# Varying an antibody Fv against an HMA domain-containing protein

The target is an HMA domain-containing protein from Pseudobdellovibrionaceae.

Target sequence: MKSVLIALTIFSSAAFAETTTFTVEGMHCSGCKHMISEKVCKNEKLTADIESCNVSITNMKKQTGKVVLVSKKDKKIDLAEAKKSISAAGEEYKVTKEETK

Starting Fv, with each chain numbered sequentially: VH: DVQLQESGPSLVKPSQTLSLTCSVTGDFDPLSFWSWIRKFPGNRLEYMGYVDHEGDTLYNPSLKSRISITRDTSKNQYYLDLNSVTTEDTATYYCANLEEFYWGQGTLVTVSA VL: DIVLTQSPATLSVTPGNSVSLSCRASQSLHDLLHWYQQKSHESPRLLIKYASTLESGIPSRFRGRGRGTRFRLSINSVETEDFGMYFCQQDMSPIITFGGGTKLEIK

Co-folded model of the target and the binder:
Amino acid sequence: MKSVLIALTIFSSAAFAETTTFTVEGMHCSGCKHMISEKVCKNEKLTADIESCNVSITNMKKQTGKVVLVSKKDKKIDLAEAKKSISAAGEEYKVTKEETK
Amino acid sequence: DVQLQESGPSLVKPSQTLSLTCSVTGDFDPLSFWSWIRKFPGNRLEYMGYVDHEGDTLYNPSLKSRISITRDTSKNQYYLDLNSVTTEDTATYYCANLEEFYWGQGTLVTVSA
Amino acid sequence: DIVLTQSPATLSVTPGNSVSLSCRASQSLHDLLHWYQQKSHESPRLLIKYASTLESGIPSRFRGRGRGTRFRLSINSVETEDFGMYFCQQDMSPIITFGGGTKLEIK
């Protein structure tokens, strides 16, 4: 058996910032960015762990947008609380996809 | 750091098409919406519509059959065409990004025989 | 369409006095209501965004308040440069609408 010293870079996912993208439906107006941003990006249960918070409308006719959260180094964002905050911004806002990288 | 400048004729005859250009300088959010607004002589503001980053448009229903908003993203230019104008289309026309609250200087268009 | 009703249509004031302008919406806007000043031959100037957030560079004598359907713009100790038109604007709906305006003029 050949000993290949693969430098297994230690997976320090704890040393990395994570990026989570929520796809949100119901973003029917230009003010929707503000409505969601106020509930998510200023939520005190989340802000301690967030390096950046971006809300965008990706297609207004289809009423779709995104919430992109980048964690602080070595922090994990409470994704359940983030989704709860998106829904709290308005009954029309529904998270339809969640991807963490 | 973003500037908008309207250009086009200041006088248009009734039944003609009013055509205006919005030139945008500076570098801002590629997902931006570019709107046209007009102000009538009585200080009434009317939202006319937008074109978005995918080329999709929304028009005020009061103008639907007469209005076209188009773009040339290679030039950062956004165009308003308003067909079949009457003297009641006399107004100051603005382009704007109402997400970030940027307004152009406005251009007065008079419709007169 | 969301209708914005501004009152009064005209407001006459002596410089140094304070005023309050009203904007009422036909449906709830939450805080998606913005205030502009427009002087003759100028573009609209943003004063207040999202009902109460003072725009950078706007004097602190301007104050916005309200939520839902009733909004007010206050100007403490009006200065001569403050005379002109004031508009409210909503972006709650895809079709943006403006109020009919309040003209602030010297008494």

All structures and outcomes here come from computation, and no affinity has been measured.

## Variant 1

Heavy L31->F replaces a leucine grazing target S56 and I57, and light Y50->E removes a ring resting on target H34. Predicted binding strength seems far lower than for the starting design, our current lead. No reliable complex emerges, so the contacts cannot explain why.

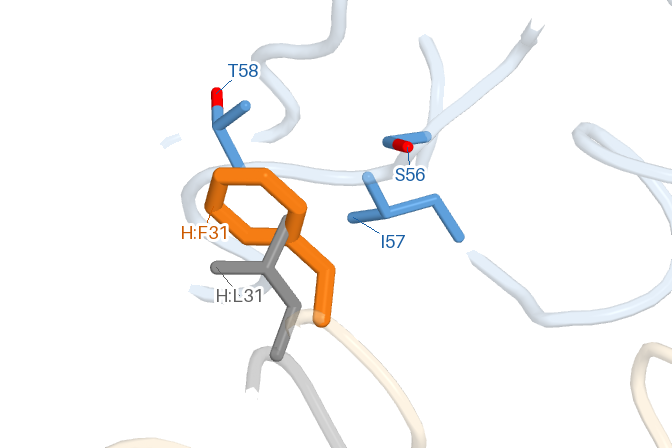
Heavy L31->F near target S56, I57 and T58, with the old side chain gray, the new one orange and target residues blue. Only one of the repeated predictions is pictured each time, with dashes for its possible hydrogen bonds; the text counts only contacts that most of the models share.

## Variant 2

Heavy D56->E and T57->R change residues that meet target K61, while light P94->V and I96->Y change those against target H28 and near S30. When these are introduced into the current lead, modelled binding declines. Heavy E56 forms a salt bridge with K61 and light Y96 hydrogen-bonds to S30, but light V94 only brushes H28. The new polar contacts may not repay the loss of proline's packing and rigidity.

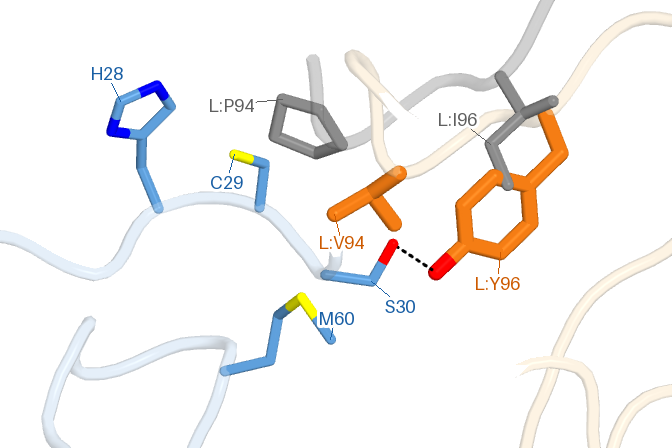
Light P94->V and I96->Y with target H28, C29, S30 and M60.

## Variant 3

Heavy H53->Q replaces a ring that lies against target T58 and hydrogen-bonds to its backbone; light S93->M enlarges a residue near target C29. Compared with the current lead, this binder shows a predicted loss of affinity. Both new side chains make only glancing contact, so the flexible glutamine may be a poor substitute for the ring.

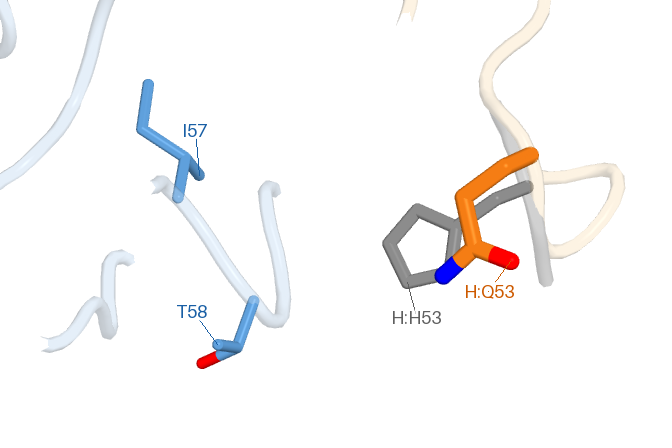
Heavy H53->Q beside target I57 and T58.

## Variant 4

Light L32->N alters a leucine nestled against target G31, H34 and M35, and light Y50->S removes the ring on H34. The pair is predicted to be detrimental to binding. Neither replacement packs against H34, and light D31 loses its hydrogen bond to it. Despite gains elsewhere, small polar residues probably cover this helix too thinly.

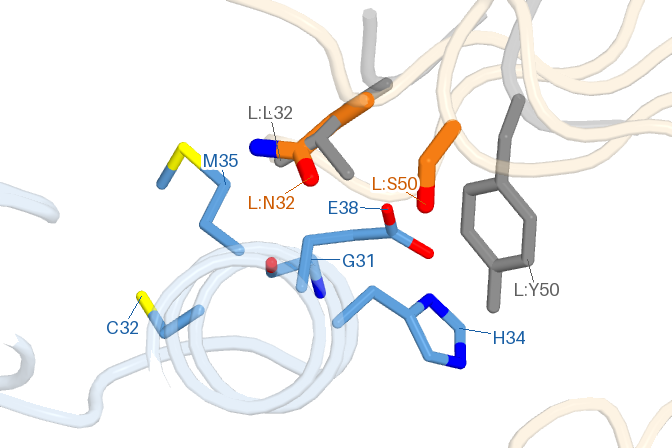
Light L32->N and Y50->S facing target G31, H34, M35 and E38.

## Variant 5

Heavy L31->P sits near target S56 and I57. Light L32->A, D91->Y and P94->S change residues touching the target's G31–M35 stretch, G31 backbone and H28, respectively. Computed affinity decreases sharply relative to the current lead. Without a trustworthy model of the complex, the cause stays open.

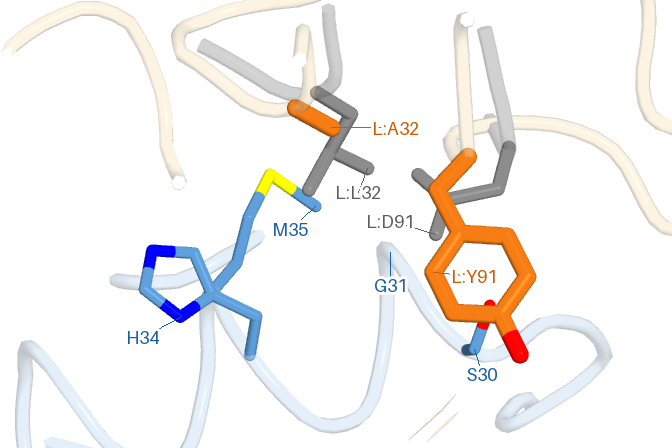
Light D91->Y and L32->A near target S30, G31, H34 and M35.

## Variant 6

Heavy F33->Y adds a hydroxyl to a ring lying on target I57 and M60. Light D91->S changes a residue whose backbone hydrogen-bonds to that of target G31. Predicted binding strength seems higher than for the current lead, and both mutations carry forward.

Heavy Y33 stays on M60, light S91 keeps the backbone bond, and heavy E100 gains a salt bridge with target K33. That bridge may help, but neither mutation can be credited alone.

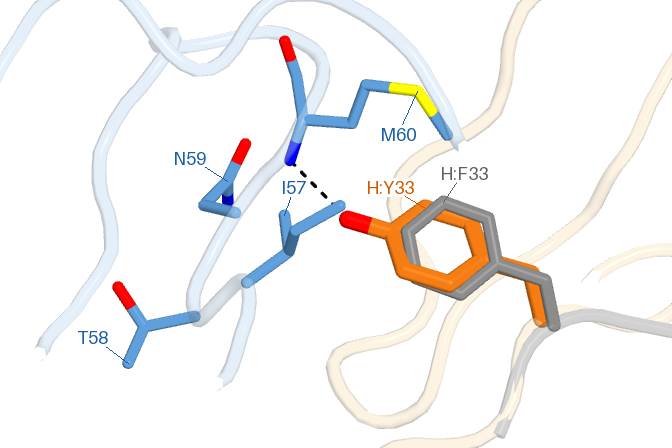
Heavy F33->Y beside target I57, T58, N59 and M60.

## Variant 7

Heavy E100->W removes the salt bridge to target K33. Light H30->I, D31->F and I96->N replace residues that pack on target M35, hydrogen-bond to H34 and graze S30, respectively. When they enter the current lead, modelled binding declines steeply. No dependable pose is found, though losing polar partners for K33 and H34 is a plausible cost.

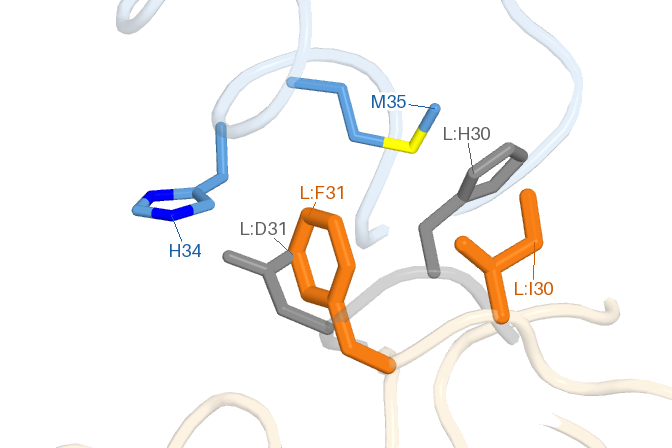
Light D31->F and H30->I near target H34 and M35.

## Variant 8

Heavy L31->S lies near target S56 and I57, and heavy Y50->L at a contact with M60. Light Y50->E and S91->N change the partners of target H34 and G31. Against the current lead, this binder shows a computed loss of affinity. Those contacts persist and light N91 adds a hydrogen bond to target S30, but heavy T57 loses its backbone bond to K61. The tyrosines may offer broader packing than their replacements.

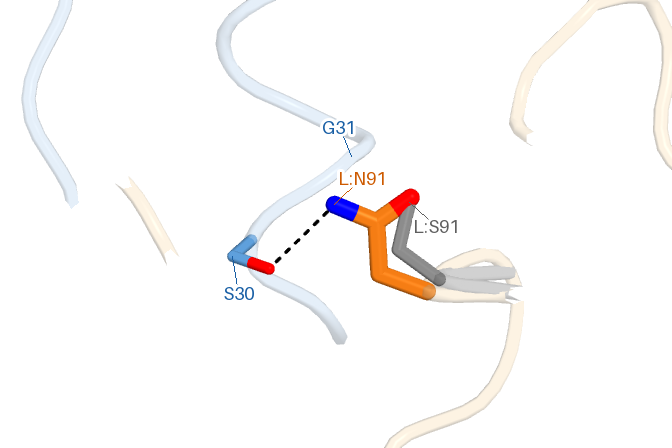
Light S91->N with target S30 and G31.

## Variant 9

Light S91->L changes the residue bonded to target G31, and light S93->G trims one skimming target C29. Together they are predicted to be roughly neutral, so the current lead stays. Heavy E100 loses its salt bridge, but the G31 bond survives, presumably because it needs only backbone atoms.

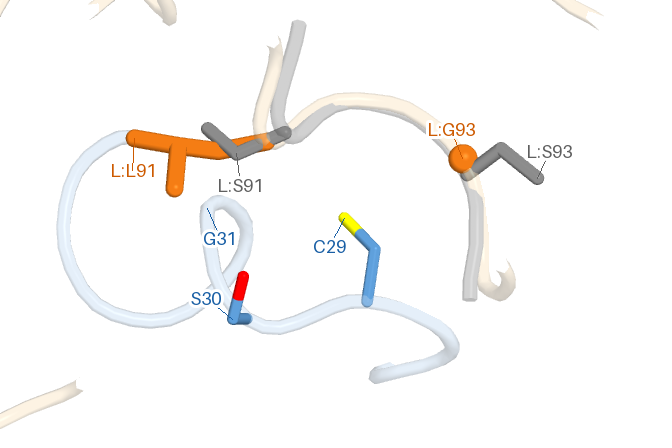
Light S91->L and S93->G beside target C29, S30 and G31.

## Variant 10

Heavy E99->M replaces a salt-bridge partner of target K33. Light L29->I has no steady contact to alter, H30->Y changes the ring on target M35, and M92->R replaces a residue grazing target H28 and C29. Predicted affinity increases over the current lead, and all four mutations are kept.

Heavy M99 packs against target S30 and I57, light Y30 stays on M35, and light R92 forms a salt bridge with target E92. The new packing and charge pair seem to outweigh the loss of the K33 bridges from heavy 99 and 100.

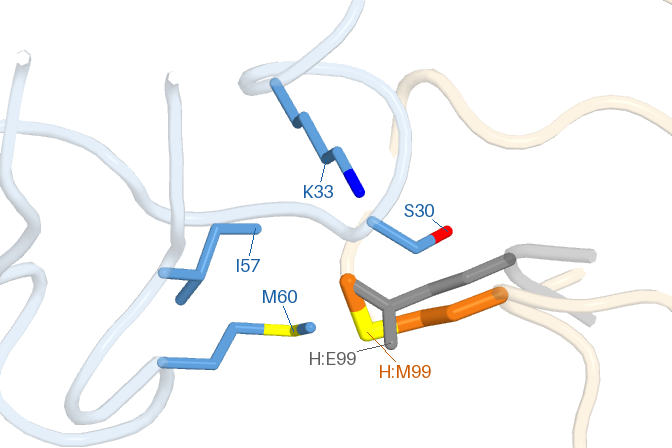
Heavy E99->M among target S30, K33, I57 and M60.

## Variant 11

Heavy D52->E lengthens a residue near target N59. Light Y30->F, D31->S and R92->K change the partners of target M35, H34 and E92. Modelled binding strength seems much lower than for the current lead.

Heavy E52 hydrogen-bonds to N59 and light F30 still covers M35, but the bond to H34 and the bridge to E92 vanish, as does heavy M99's contact with target I57. Lysine's charge alone may not replace arginine's reach and geometry.

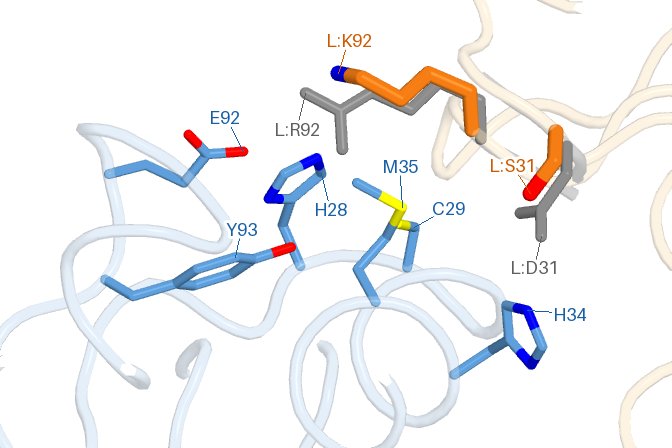
Light R92->K and D31->S with target H28, H34, M35 and E92.

## Variant 12

Heavy L31->Y replaces a leucine skimming target S56, I57 and T58, and light I96->P changes a residue close to target S30. Heavy P30->V and light I95->L affect positions without steady contacts. When these join the current lead, predicted binding improves, and all carry forward.

Heavy Y31 lies across target S56, T58 and K66 and hydrogen-bonds to K66. Heavy Y33 and Y50 gain bonds to the target backbone at I57 and K61. A polar-tipped ring probably suits this exposed strand surface, while the other mutations may help by reshaping loops.

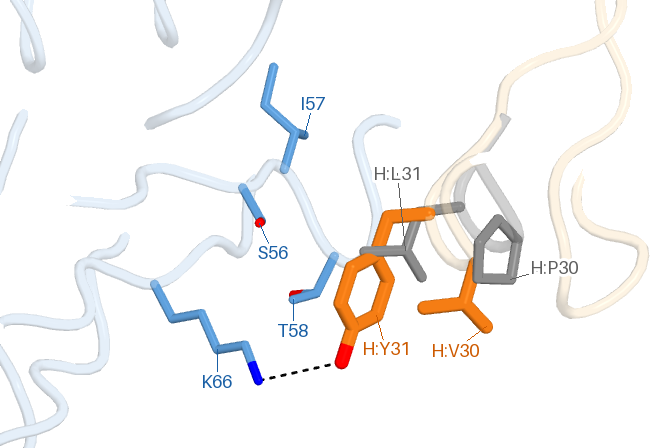
Heavy L31->Y and P30->V near target S56, I57, T58 and K66.

## Variant 13

Heavy Y31->P removes the ring on target S56, T58 and K66. Heavy D52->S and E54->Y change residues near and hydrogen-bonded to target N59, respectively, and light Y50->V alters the contact with H34. Compared with the current lead, this binder shows a large predicted loss of affinity. The pose shifts, heavy P31 retains only T58, and heavy S52 and Y54 make no steady contact. Several anchors were probably lost together.

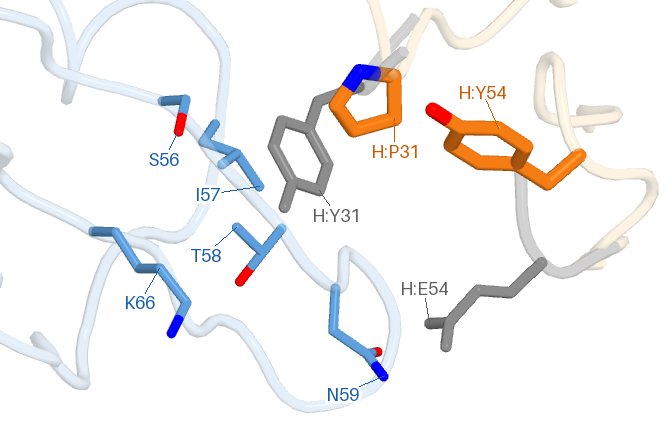
Heavy Y31->P and E54->Y with target S56, T58, N59 and K66.

## Variant 14

Heavy Y31->W changes the partner of target K66, and heavy T57->V a residue whose backbone bonds to K61. Light D31->N and S91->N alter the partners of target H34 and G31. The set is predicted to be strongly detrimental to binding. Heavy W31 hydrogen-bonds to target S56 but leaves K66, and the bonds to K61 and H34 disappear. A larger ring apparently cannot make up for these polar contacts.

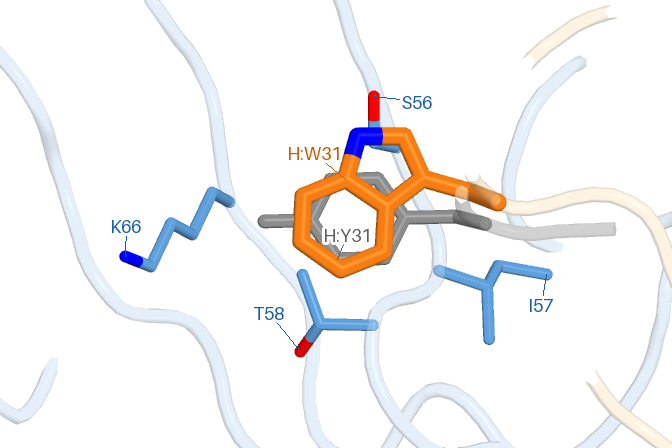
Heavy Y31->W beside target S56, I57, T58 and K66.

## Variant 15

Light Y50->F removes the hydroxyl from the ring on target H34, and light S93->Y enlarges a residue near target C29. Computed affinity decreases relative to the current lead. Light F50 still packs on H34, light Y93 merely grazes target H28 and C29, and heavy Y33 slips off I57. These small changes do not clearly explain the result.

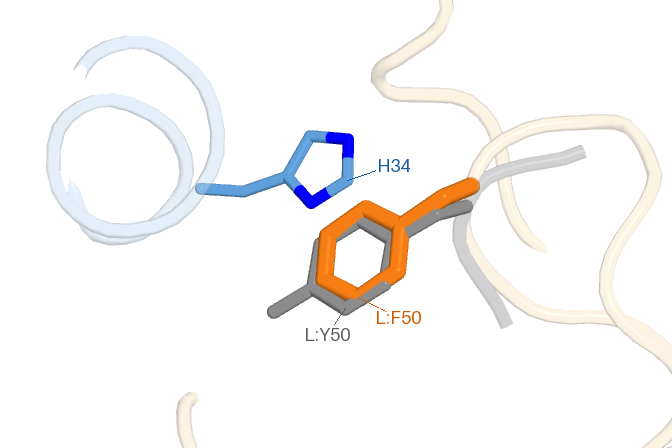
Light Y50->F against target H34.

## Variant 16

Heavy Y31->F removes the hydroxyl at target K66. Heavy D56->V changes a partner of target N59 and K61, and heavy M99->Q a residue packed against S30, K33 and I57. Light P94->T lies near target H28. Predicted binding strength seems far lower than for the current lead.

Light T94 bonds to the H28 backbone, but heavy F31 keeps only target T58, heavy V56 loses N59, and heavy Q99 disengages. Heavy Y33 also loses backbone bonds. Both the hydroxyl and methionine's nonpolar surface may matter.

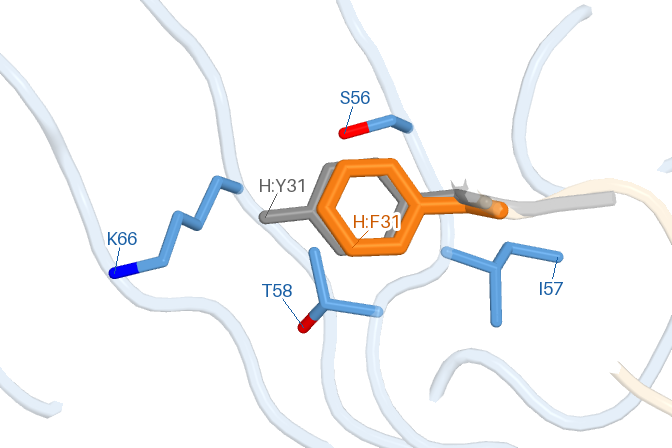
Heavy Y31->F near target S56, I57, T58 and K66.

## The final design and what the target wants

Variant 12 is the best overall, with a confidently modelled interface and predicted binding far above the starting design's.

Final Fv: VH: DVQLQESGPSLVKPSQTLSLTCSVTGDFDVYSYWSWIRKFPGNRLEYMGYVDHEGDTLYNPSLKSRISITRDTSKNQYYLDLNSVTTEDTATYYCANLMEFYWGQGTLVTVSA VL: DIVLTQSPATLSVTPGNSVSLSCRASQSIYDLLHWYQQKSHESPRLLIKYASTLESGIPSRFRGRGRGTRFRLSINSVETEDFGMYFCQQSRSPLPTFGGGTKLEIK

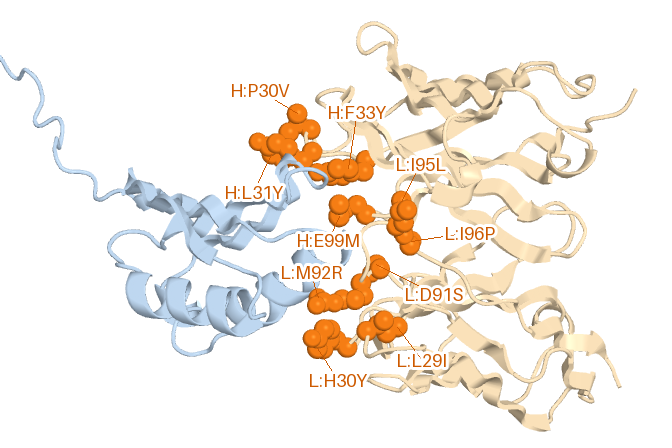
The final complex, with the target pale blue, the binder pale orange and side chains that differ from the start as orange spheres.

Mutations always came in groups, so preferences at single positions are inferences. Along the target's S56–K66 stretch, the predictions favor tyrosines at heavy 31, 33 and 50, which combine packing with hydrogen bonds to K66 and the target backbone. They also favor heavy E54 and D56 as acceptors for target N59, heavy T57 beside K61, and nonpolar heavy M99 against S30, K33 and I57. Heavy E100 pairs with target K33, though that bridge appears dispensable.

On the target's helix, the predictions favor a ring at light 30 over M35, light L32 and Y50 packed around H34, and light D31 hydrogen-bonded to it. Light 91 binds target G31 through its backbone and accepts serine or leucine, while light 92 suits an arginine reaching target E92.

The predictions argue against replacing heavy Y31, even with another aromatic residue, thinning the cover over target H34, or adding bulk at light 93. A new hydrogen bond seldom pays when established contacts are lost with it.